Student: The target is a RidA family protein from a Dehalococcoidia bacterium, with this sequence: MAREYIDVLRLPESMPWHYSQAVKVGNTVYVAGQVGAGEGSIEAQTQKAYESVVDVLAKAGATMDHVVRETVYLADRSKLPEVAKIRETFYGERFPASTAVFSGSGDGYDIEVEVTAVIDE

The starting minibinder is: SREEILEIVREMLEEAEKYEEEEDDEEAEEEFSEFMADKFEELMDAAEELEGEDREAAFTLIFMIMRGYASNLSNFLSALRAAERRLSQ

This is the structural model for those sequences.
């Protein structure tokens, strides 16, 4: 199957960690972690992270309905209820296979969401 | 230094806010990308001169900014504003 590499803005060569926003292989879309870094409440950051997931999926011809796997990285586990409340607005009645990982030292971000989507033919 | 990194972040923020008004212009995007490539190099150089906790903090901010940059302009602006705030304290 052909691979399609999806970028928004390509990272400069000087950066220590290069990656694509998504890679599409056939009908499967692997989306790199989307962050909600920056200002605001955890709710606002969560909203931004999921909106970024939607945008990247759209570039690959997918939607949140196609998401089958999700990993959520959350710096502060006590914020899980707030994250879940926002997260629910992005999924319908069915949720993907999902893991929440509570990272110990993520001063650079409070939440990150990575997904894999499979587009039905 | 911390002051050097702050200056670079402020330059990036100013340029990103300017680019926000020109998003979708192919020539503007190229100029923006070249500008940011130079600034990321400057950030890396400045952070590499630091040691200990200062170095760790600088790289944490650089990774936050990098993640925003690769994601979308809104996240990039948010990351730059957060970095500026943290560095100004």
């Amino acid at each position: 199957m052909a691979r399609e590499y999806i970028d928004v803005l390509r990272l400069p060569e000087s950066m220590p960690w290069h990656y694509s926003q998504a890679v599409k292989v056939g009908n499967t879309v692997y989306v790199a972690g989307q962050v909600g870094a920056g200002e605001g409440s955890i709710e606002a950051q969560t909203q931004k992270a999921y909106e970024s997931v939607v945008d990247v999926l759209a570039k690959a011809g997918a939607t949140m309905d196609h998401v089958v796997r999700e990993t959520v990285y959350l710096a502060d586990r006590s914020k899980l209820p707030e994250v879940a409340k926002i997260r629910e607005t992005f999924y319908g009645e069915r949720f993907p296979a999902s893991t929440a990982v509570f990272s110990g030292s993520g001063d650079g971000y409070d939440i990150e969401v990575e997904v894999t989507a499979v587009i039905d033919e | 230094s911390r002051e050097e990194i702050l200056e670079i972040v402020r330059e990036m923020l100013e340029e990103a806010e300017k680019y926000e008004e020109e998003e979708d212009d192919e020539e503007a995007e190229e100029e923006f990308s070249e500008f940011m490539a130079d600034k990321f190099e400057e950030l890396m150089d400045a952070a590499e001169e630091l040691e200990g906790e200062d170095r760790e903090a600088a790289f944490t901010l650089i990774f936050m900014i990098m993640r925003g940059y690769a994601s979308n302009l809104s996240n990039f602006l948010s990351a730059l504003r957060a970095a500026e705030r943290r560095l100004s304290q």

Tutor: All structures and binding outcomes here are computed predictions, not measurements.

Student: The first round makes Ser33Ala, Phe59Met and Ser71Ile in the binder. Ser33 and Phe59 have no lasting target contact, while Ser71 grazes the target's Val8, Gln21, Gln34 and Ser52. What happens?

Tutor: The modelled interaction gets stronger, and all three swaps are kept. Ala33, in the binder's second helix, rests against target Arg10, and Ile71, in the third, against target Gln34. Met59 makes no lasting contact. Nonpolar side chains may fit better here than serines, though no swap can be credited alone.

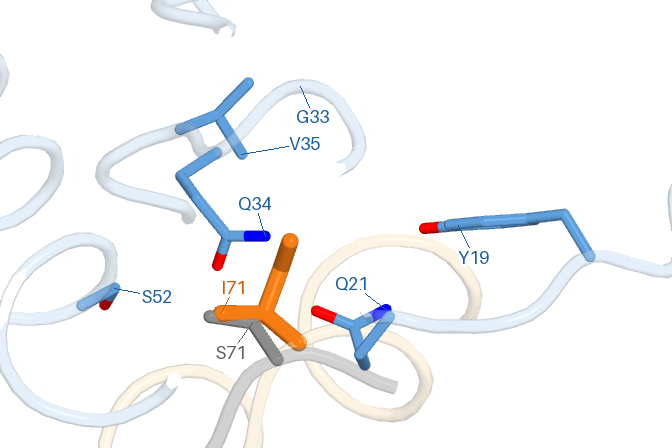
Ser71Ile near target Gln21, Gln34 and Ser52, with the old side chain gray, the new one orange and target residues blue. Each close-up shows one of several predicted models, with close polar atoms joined by dashes; only those that persist from model to model count as bonds in the text.

Student: What about Asn72Arg with Ser78Lys? The binder's loop residue Asn72 hydrogen-bonds to target Ser52, and Ser78, in its fourth helix, to target Glu39 and Lys48.

Tutor: Computed binding goes down sharply. Arg72 forms a salt bridge with target Asp55 and Lys78 lies against target Ala37, but the original hydrogen bonds vanish. Long, positive side chains probably suit these short-range links poorly, especially near the target's positive Lys48.

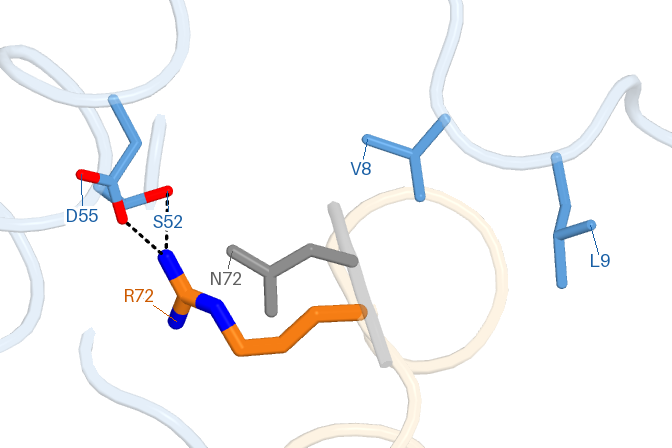
Asn72Arg with target Ser52 and Asp55.

Student: Next come Ala33Ser and Ala82Val. Ala33 touches the target's Arg10, and Ala82 its Gly38.

Tutor: This is a poorer predicted binder than the best design so far. Ser33 loses the Arg10 contact, and Val82 shifts to target Glu39. The binder's Tyr69 also loses a hydrogen bond to Arg10's backbone, so that target loop may be held less firmly.

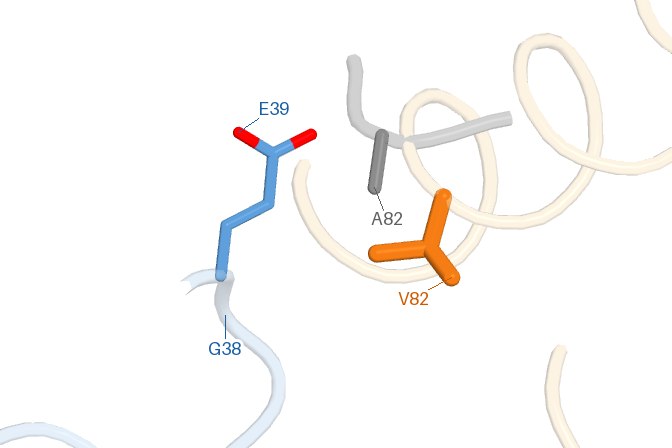
Ala82Val beside target Gly38 and Glu39.

Student: And Ala37Val with Ser78Tyr? The binder's Ala37 sits against target Pro12, and Ser78 bonds to target Glu39 and Lys48.

Tutor: The pair underperforms badly in silico. Val37 still touches Pro12, while Tyr78 lies on the target's Ala37 and Gly38 without serine's hydrogen bonds. Tyrosine has a hydroxyl too, but presumably holds it too far out.

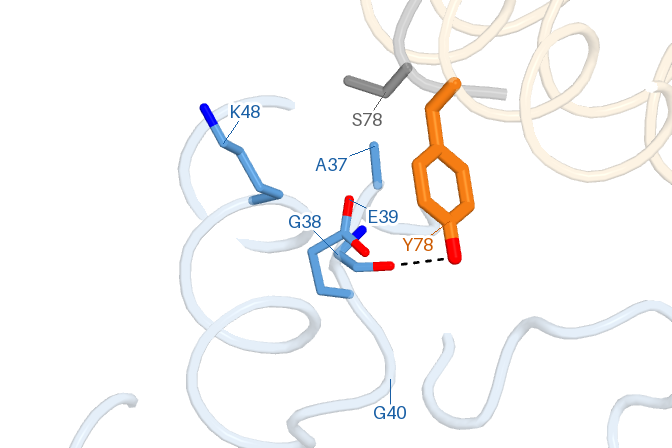
Ser78Tyr with target Ala37, Gly38, Glu39 and Lys48.

Student: How do Ile71Leu and Asn75Gln fare? Ile71 contacts target Gln34. Asn75 nestles against the target's Ala37 and Lys48, hydrogen-bonding to its Ala37 backbone and Ser52.

Tutor: They are predicted to destabilize the complex greatly. Leu71 moves to target Val35. Gln75 bonds to the target backbone at Val35 and Ala37, but loses Ser52. Contacts with target Arg10 also disappear, so these modest changes of shape may shift the whole binder.

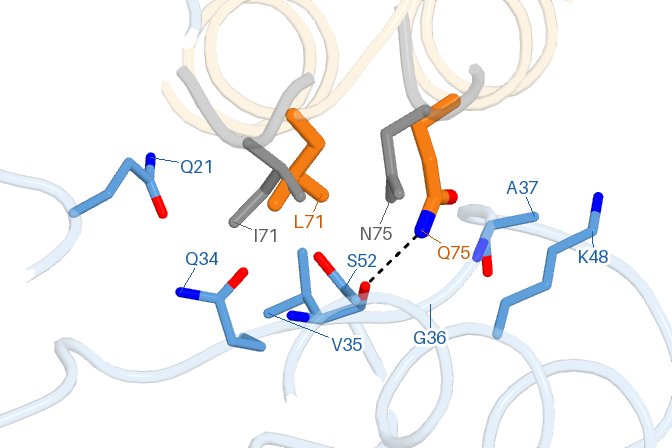
Asn75Gln and Ile71Leu near target Gln34, Val35, Ala37 and Ser52.

Student: Now Arg67Trp and Asn72Val. Asn72 bonds to target Ser52. Arg67, in the third helix, hydrogen-bonds to the target's Tyr19, Tyr109 and Gly33 backbone, lies against its Val35 and Tyr109, and forms a salt bridge with its Glu112.

Tutor: The modelled interaction gets far weaker, and no reliable binding arrangement emerges, so new contacts cannot be read. Tryptophan lacks arginine's charge and fan of hydrogen-bond donors, and valine's side chain cannot hydrogen-bond. Either could contribute.

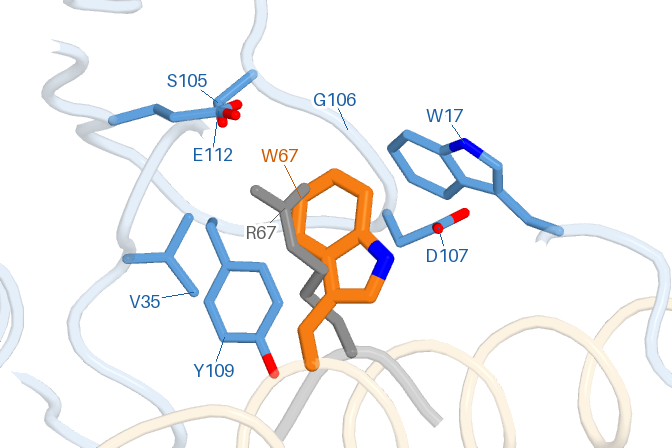
Arg67Trp with target Val35, Tyr109 and Glu112.

Student: What of Ala33Pro and Ala82Ile, replacing the alanines that touch target Arg10 and Gly38?

Tutor: Computed binding falls. Pro33 has no lasting target contact, and proline tends to disturb helices. Ile82 reaches target Gly38 and Glu39. Both rounds changing this pair lose the contact between position 33 and Arg10, but both also enlarge position 82, leaving the cause open.

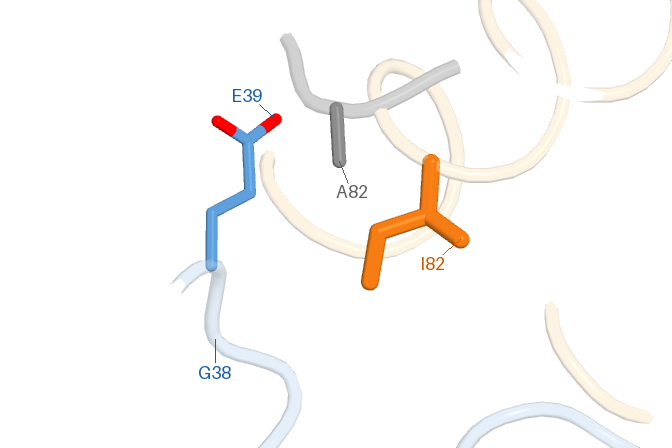
Ala82Ile beside target Gly38 and Glu39.

Student: This round combines Phe40Ala, Phe63Tyr and Tyr69Arg. Phe40 covers target Pro12 and Met15, and Phe63 meets target Asp107. Tyr69 lies along the target's Leu9, Leu11, Pro12 and Met15, bonding to its Arg10 backbone.

Tutor: It is a much poorer predicted binder, whose placement is too uncertain to interpret. Removing the rings at 40 and 69 plausibly strips the cover from a largely hydrophobic target loop, though Tyr63 may also matter.

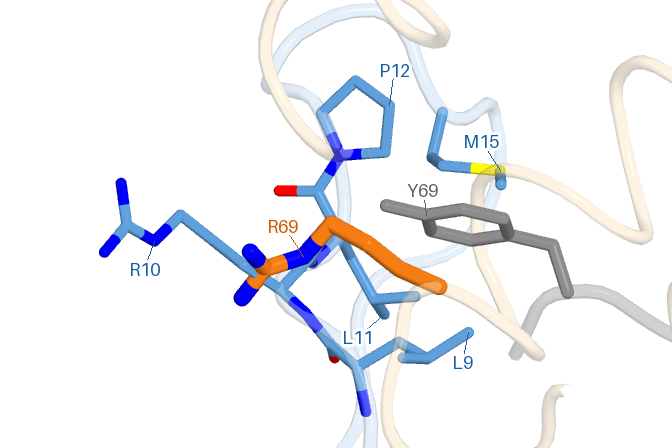
Tyr69Arg, laid onto the earlier design's pose, with target Leu9, Arg10, Leu11, Pro12 and Met15.

Student: Then Glu30Asp and Ala37Gly, both in the second helix? Glu30 only brushes target Arg10, and the binder's Ala37 touches target Pro12.

Tutor: These outperform the best design so far in silico and are carried forward. Asp30 forms a salt bridge with Arg10. Gly37 makes a backbone hydrogen bond to target Ser14, which the binder's Glu41 now touches too. The shorter acid may position its charge better, and losing a methyl group may let the target loop approach.

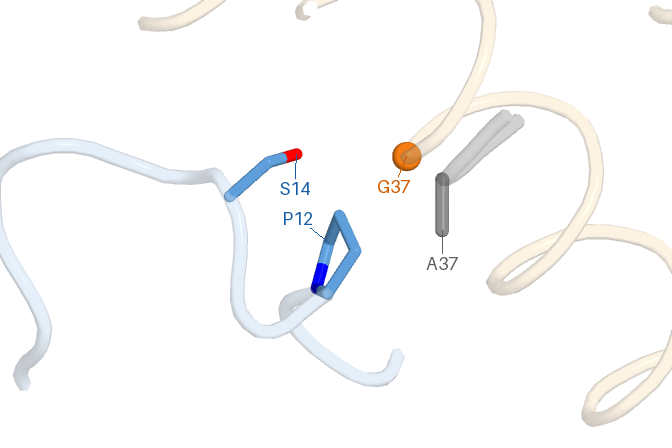
Ala37Gly near target Pro12 and Ser14.

Student: What do Asp30Glu and Ile71Ser do? Asp30 has that salt bridge with target Arg10, and Ile71 rests on target Gln34.

Tutor: They weaken the modelled interaction. Glu30 touches Arg10 without the salt bridge, and Ser71 trades the Gln34 contact for a hydrogen bond to target Ser52. That supports aspartate and isoleucine as a pair, without separating their contributions.

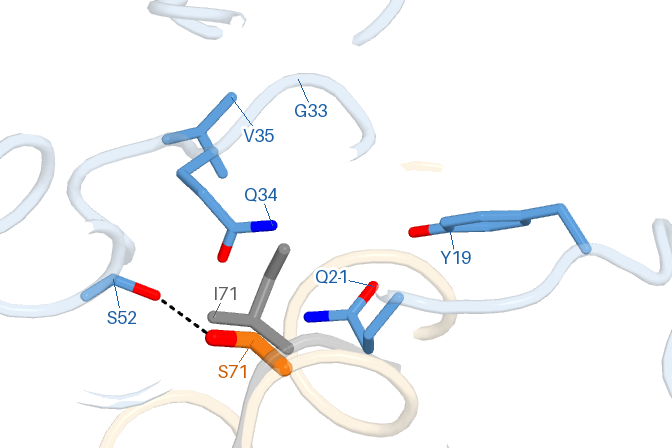
Ile71Ser with target Gln34, Val35 and Ser52.

Student: Next are Glu29Lys and Arg86Lys. Glu29 skims the target's Val8, Leu9 and Arg10, and Arg86 has no persistent target contact.

Tutor: Computed binding goes up, so both join the best design so far. Lys29 merely grazes Val8 and Arg10, and Lys86 holds nothing steadily. Elsewhere, the binder's Met64 gains target Asp107 and its Asn75 bonds to the target's Val35 backbone. The swapped residues' own contacts don't explain the gain.

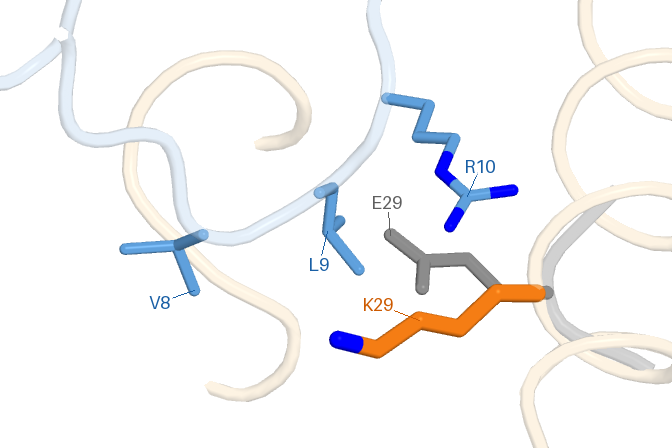
Glu29Lys near target Val8, Leu9 and Arg10.

Student: How about Glu7Arg, Thr60Lys and Asn75Glu? Glu7, in the first helix, has no lasting target contact, and Thr60 touches target Asp107. Asn75 bonds to the target backbone at Val35 and Ala37 and rests on its Lys48.

Tutor: Predicted binding stays about level, and the swaps are not kept. Arg7 makes no lasting contact either, and Lys60 still touches Asp107. Glu75 meets target Gly36 and retains the Ala37 backbone bond. Asparagine therefore seems replaceable, at least in this combination.

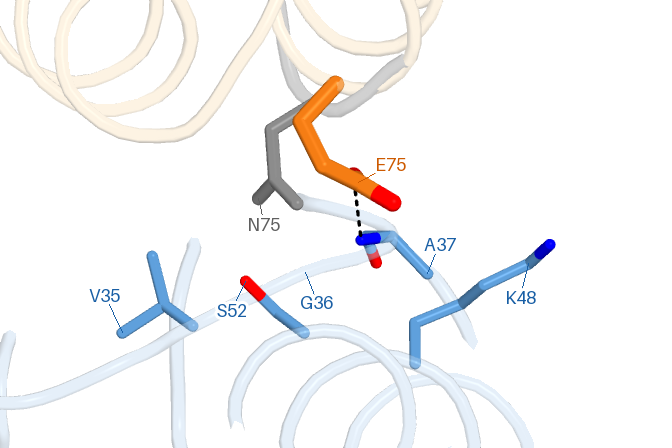
Asn75Glu with target Val35, Gly36, Ala37 and Lys48.

Student: And Thr60Asp with Arg67His? Thr60 touches target Asp107, while Arg67 has its network around target Tyr19, Gly33, Val35, Tyr109 and Glu112.

Tutor: The design underperforms in silico. Asp60 loses its contact, perhaps repelled by Asp107's like charge. His67 touches Val35 and Tyr109 and hydrogen-bonds to Asp107, but loses the links to Tyr19, Gly33 and Glu112. Histidine is probably too short and too weakly charged to maintain them.

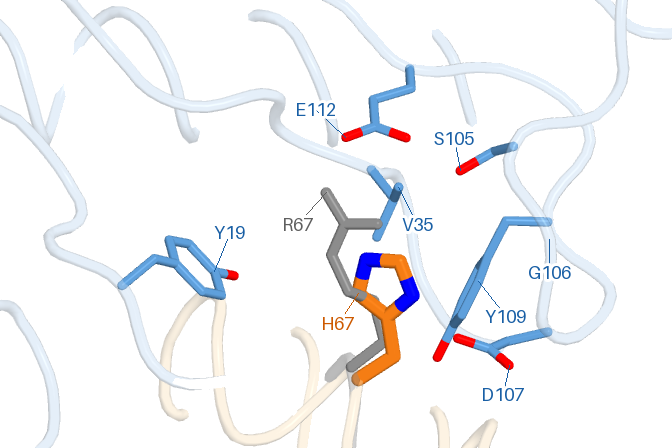
Arg67His with target Tyr19, Asp107, Tyr109 and Glu112.

Student: What follows from Glu26Tyr, Asp30Tyr and Leu73Ile? Both acids form salt bridges with target Arg10, and Leu73 lightly touches target Leu9.

Tutor: The modelled interaction gets weaker. Tyr26 has no steady partner, Tyr30 leans on Arg10, and Ile73 still only brushes Leu9. Neutral rings appear to be poor substitutes for acids beside that arginine.

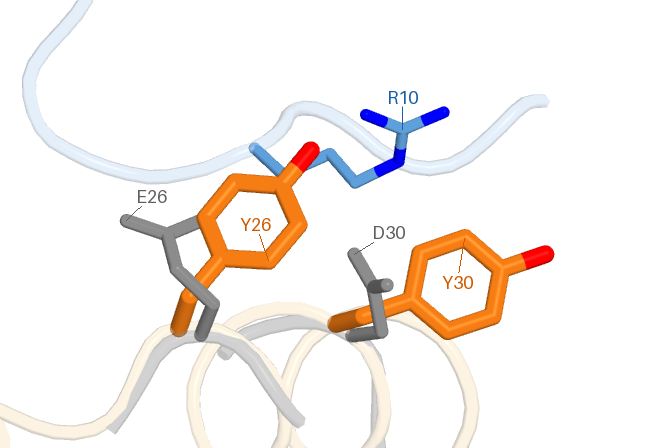
Asp30Tyr and Glu26Tyr with target Arg10.

Student: Now Ile71Thr and Asn75Gln. Ile71 lies against target Gln34 and Val35, while Asn75 bonds to the target's Val35 and Ala37 backbone and touches its Lys48.

Tutor: Computed binding drops steeply. Thr71 makes only glancing contacts. Gln75 keeps the backbone bonds and adds one to target Ser52, but leaves Lys48. Lost nonpolar bulk at 71 may matter here. Glutamine at 75 appears in both large losses involving position 71, though it is never tested alone.

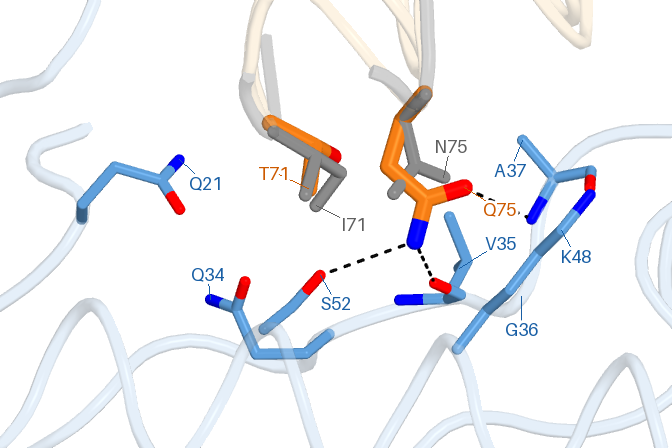
Asn75Gln and Ile71Thr near target Gln34, Val35, Lys48 and Ser52.

Student: What about Phe63Leu and Arg67Met? Phe63 meets target Asp107, and Arg67 has its hydrogen bonds and its salt bridge to target Glu112.

Tutor: They are predicted to destabilize the complex. Leu63 loses its contact, and Met67 keeps only target Tyr109. Methionine is long and flexible but uncharged, which suggests that this site needs arginine's polar tip as well as its reach.

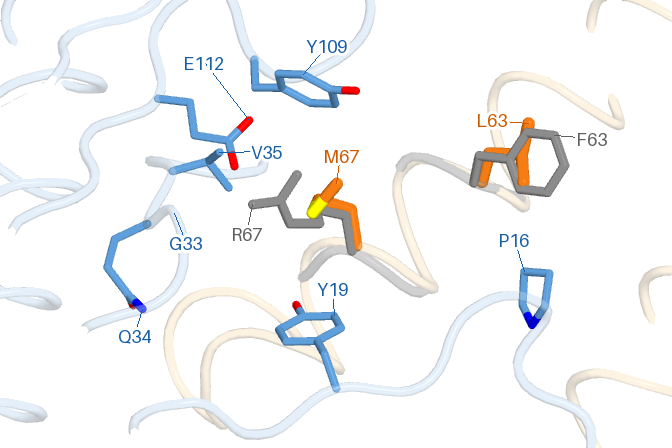
Arg67Met and Phe63Leu near target Tyr19, Tyr109 and Glu112.

Student: Then come Asn72Tyr, Ser78Gln and Ala82Thr. Asn72 bonds to target Ser52, Ser78 to target Glu39 and Lys48, and Ala82 touches target Gly38.

Tutor: The result is a far poorer predicted binder. Tyr72 lies against the target's Val8, Asp55 and Lys59, Gln78 rests on its Ala37, and Thr82 scarcely reaches its Gly38 and Glu39. Again, larger residues at 72 and 78 forfeit hydrogen bonds that new surface contact apparently cannot replace.

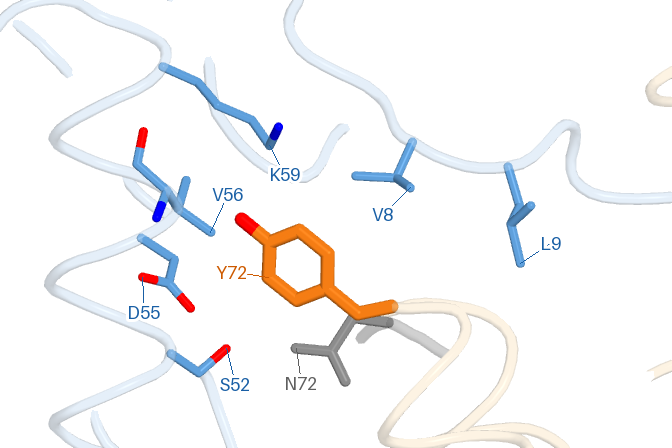
Asn72Tyr with target Val8, Ser52, Asp55 and Lys59.

Student: And Phe40Leu with Met64Glu? Phe40 covers target Pro12 and Met15, and Met64 rests on target Asp107 and Gly108.

Tutor: Computed binding goes down. Leu40 keeps Met15 but loses Pro12. Glu64 moves to target Tyr109, touching it and making a backbone hydrogen bond. Leucine probably covers less of the loop, and an acid may be unwelcome beside Asp107.

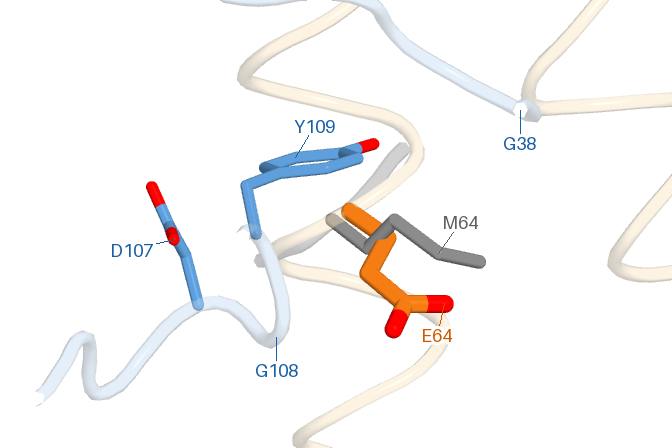
Met64Glu with target Asp107, Gly108 and Tyr109.

Student: Which design is best overall?

Tutor: The one carrying Glu29Lys, Glu30Asp, Ser33Ala, Ala37Gly, Phe59Met, Ser71Ile and Arg86Lys. It is a far better predicted binder than the start, with a confidently modelled interface: SREEILEIVREMLEEAEKYEEEEDDEEAKDEFAEFMGDKFEELMDAAEELEGEDREAAMTLIFMIMRGYAINLSNFLSALRAAERKLSQ

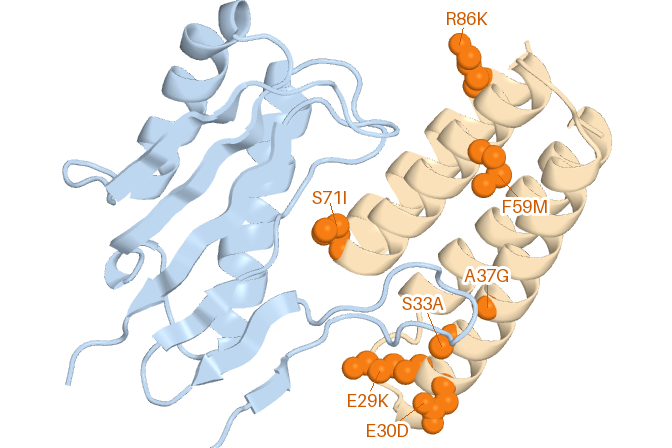
The final complex, with the target pale blue, the binder pale orange and side chains that differ from the start as orange spheres.

Student: So what does this target want from a binder?

Tutor: Since swaps always come in groups, individual preferences are inferences. Along the target's loop from Leu9 to Pro16, the predictions favor acids at binder positions 26 and 30 for Arg10, with aspartate at 30. They also favor small residues at 33 and 37, namely alanine and glycine, and aromatic cover from Phe40 and Tyr69.

In the third helix, they favor Arg67 linking the target's Tyr19, Gly33, Tyr109 and Glu112. Around it, Ile71 suits target Gln34 and Val35, and Phe63 and Met64 sit by target Asp107. Further along, they favor compact polar residues: Asn72 for target Ser52, Asn75 for the target's Val35 and Ala37 backbone, and Ser78 for target Glu39 and Lys48. Ala82 stays small beside target Gly38.

The predictions argue against replacing Arg67, removing the aromatic cover or the acids facing Arg10, placing acids at 60 or 64, using glutamine at 75, and enlarging 72, 78 or 82.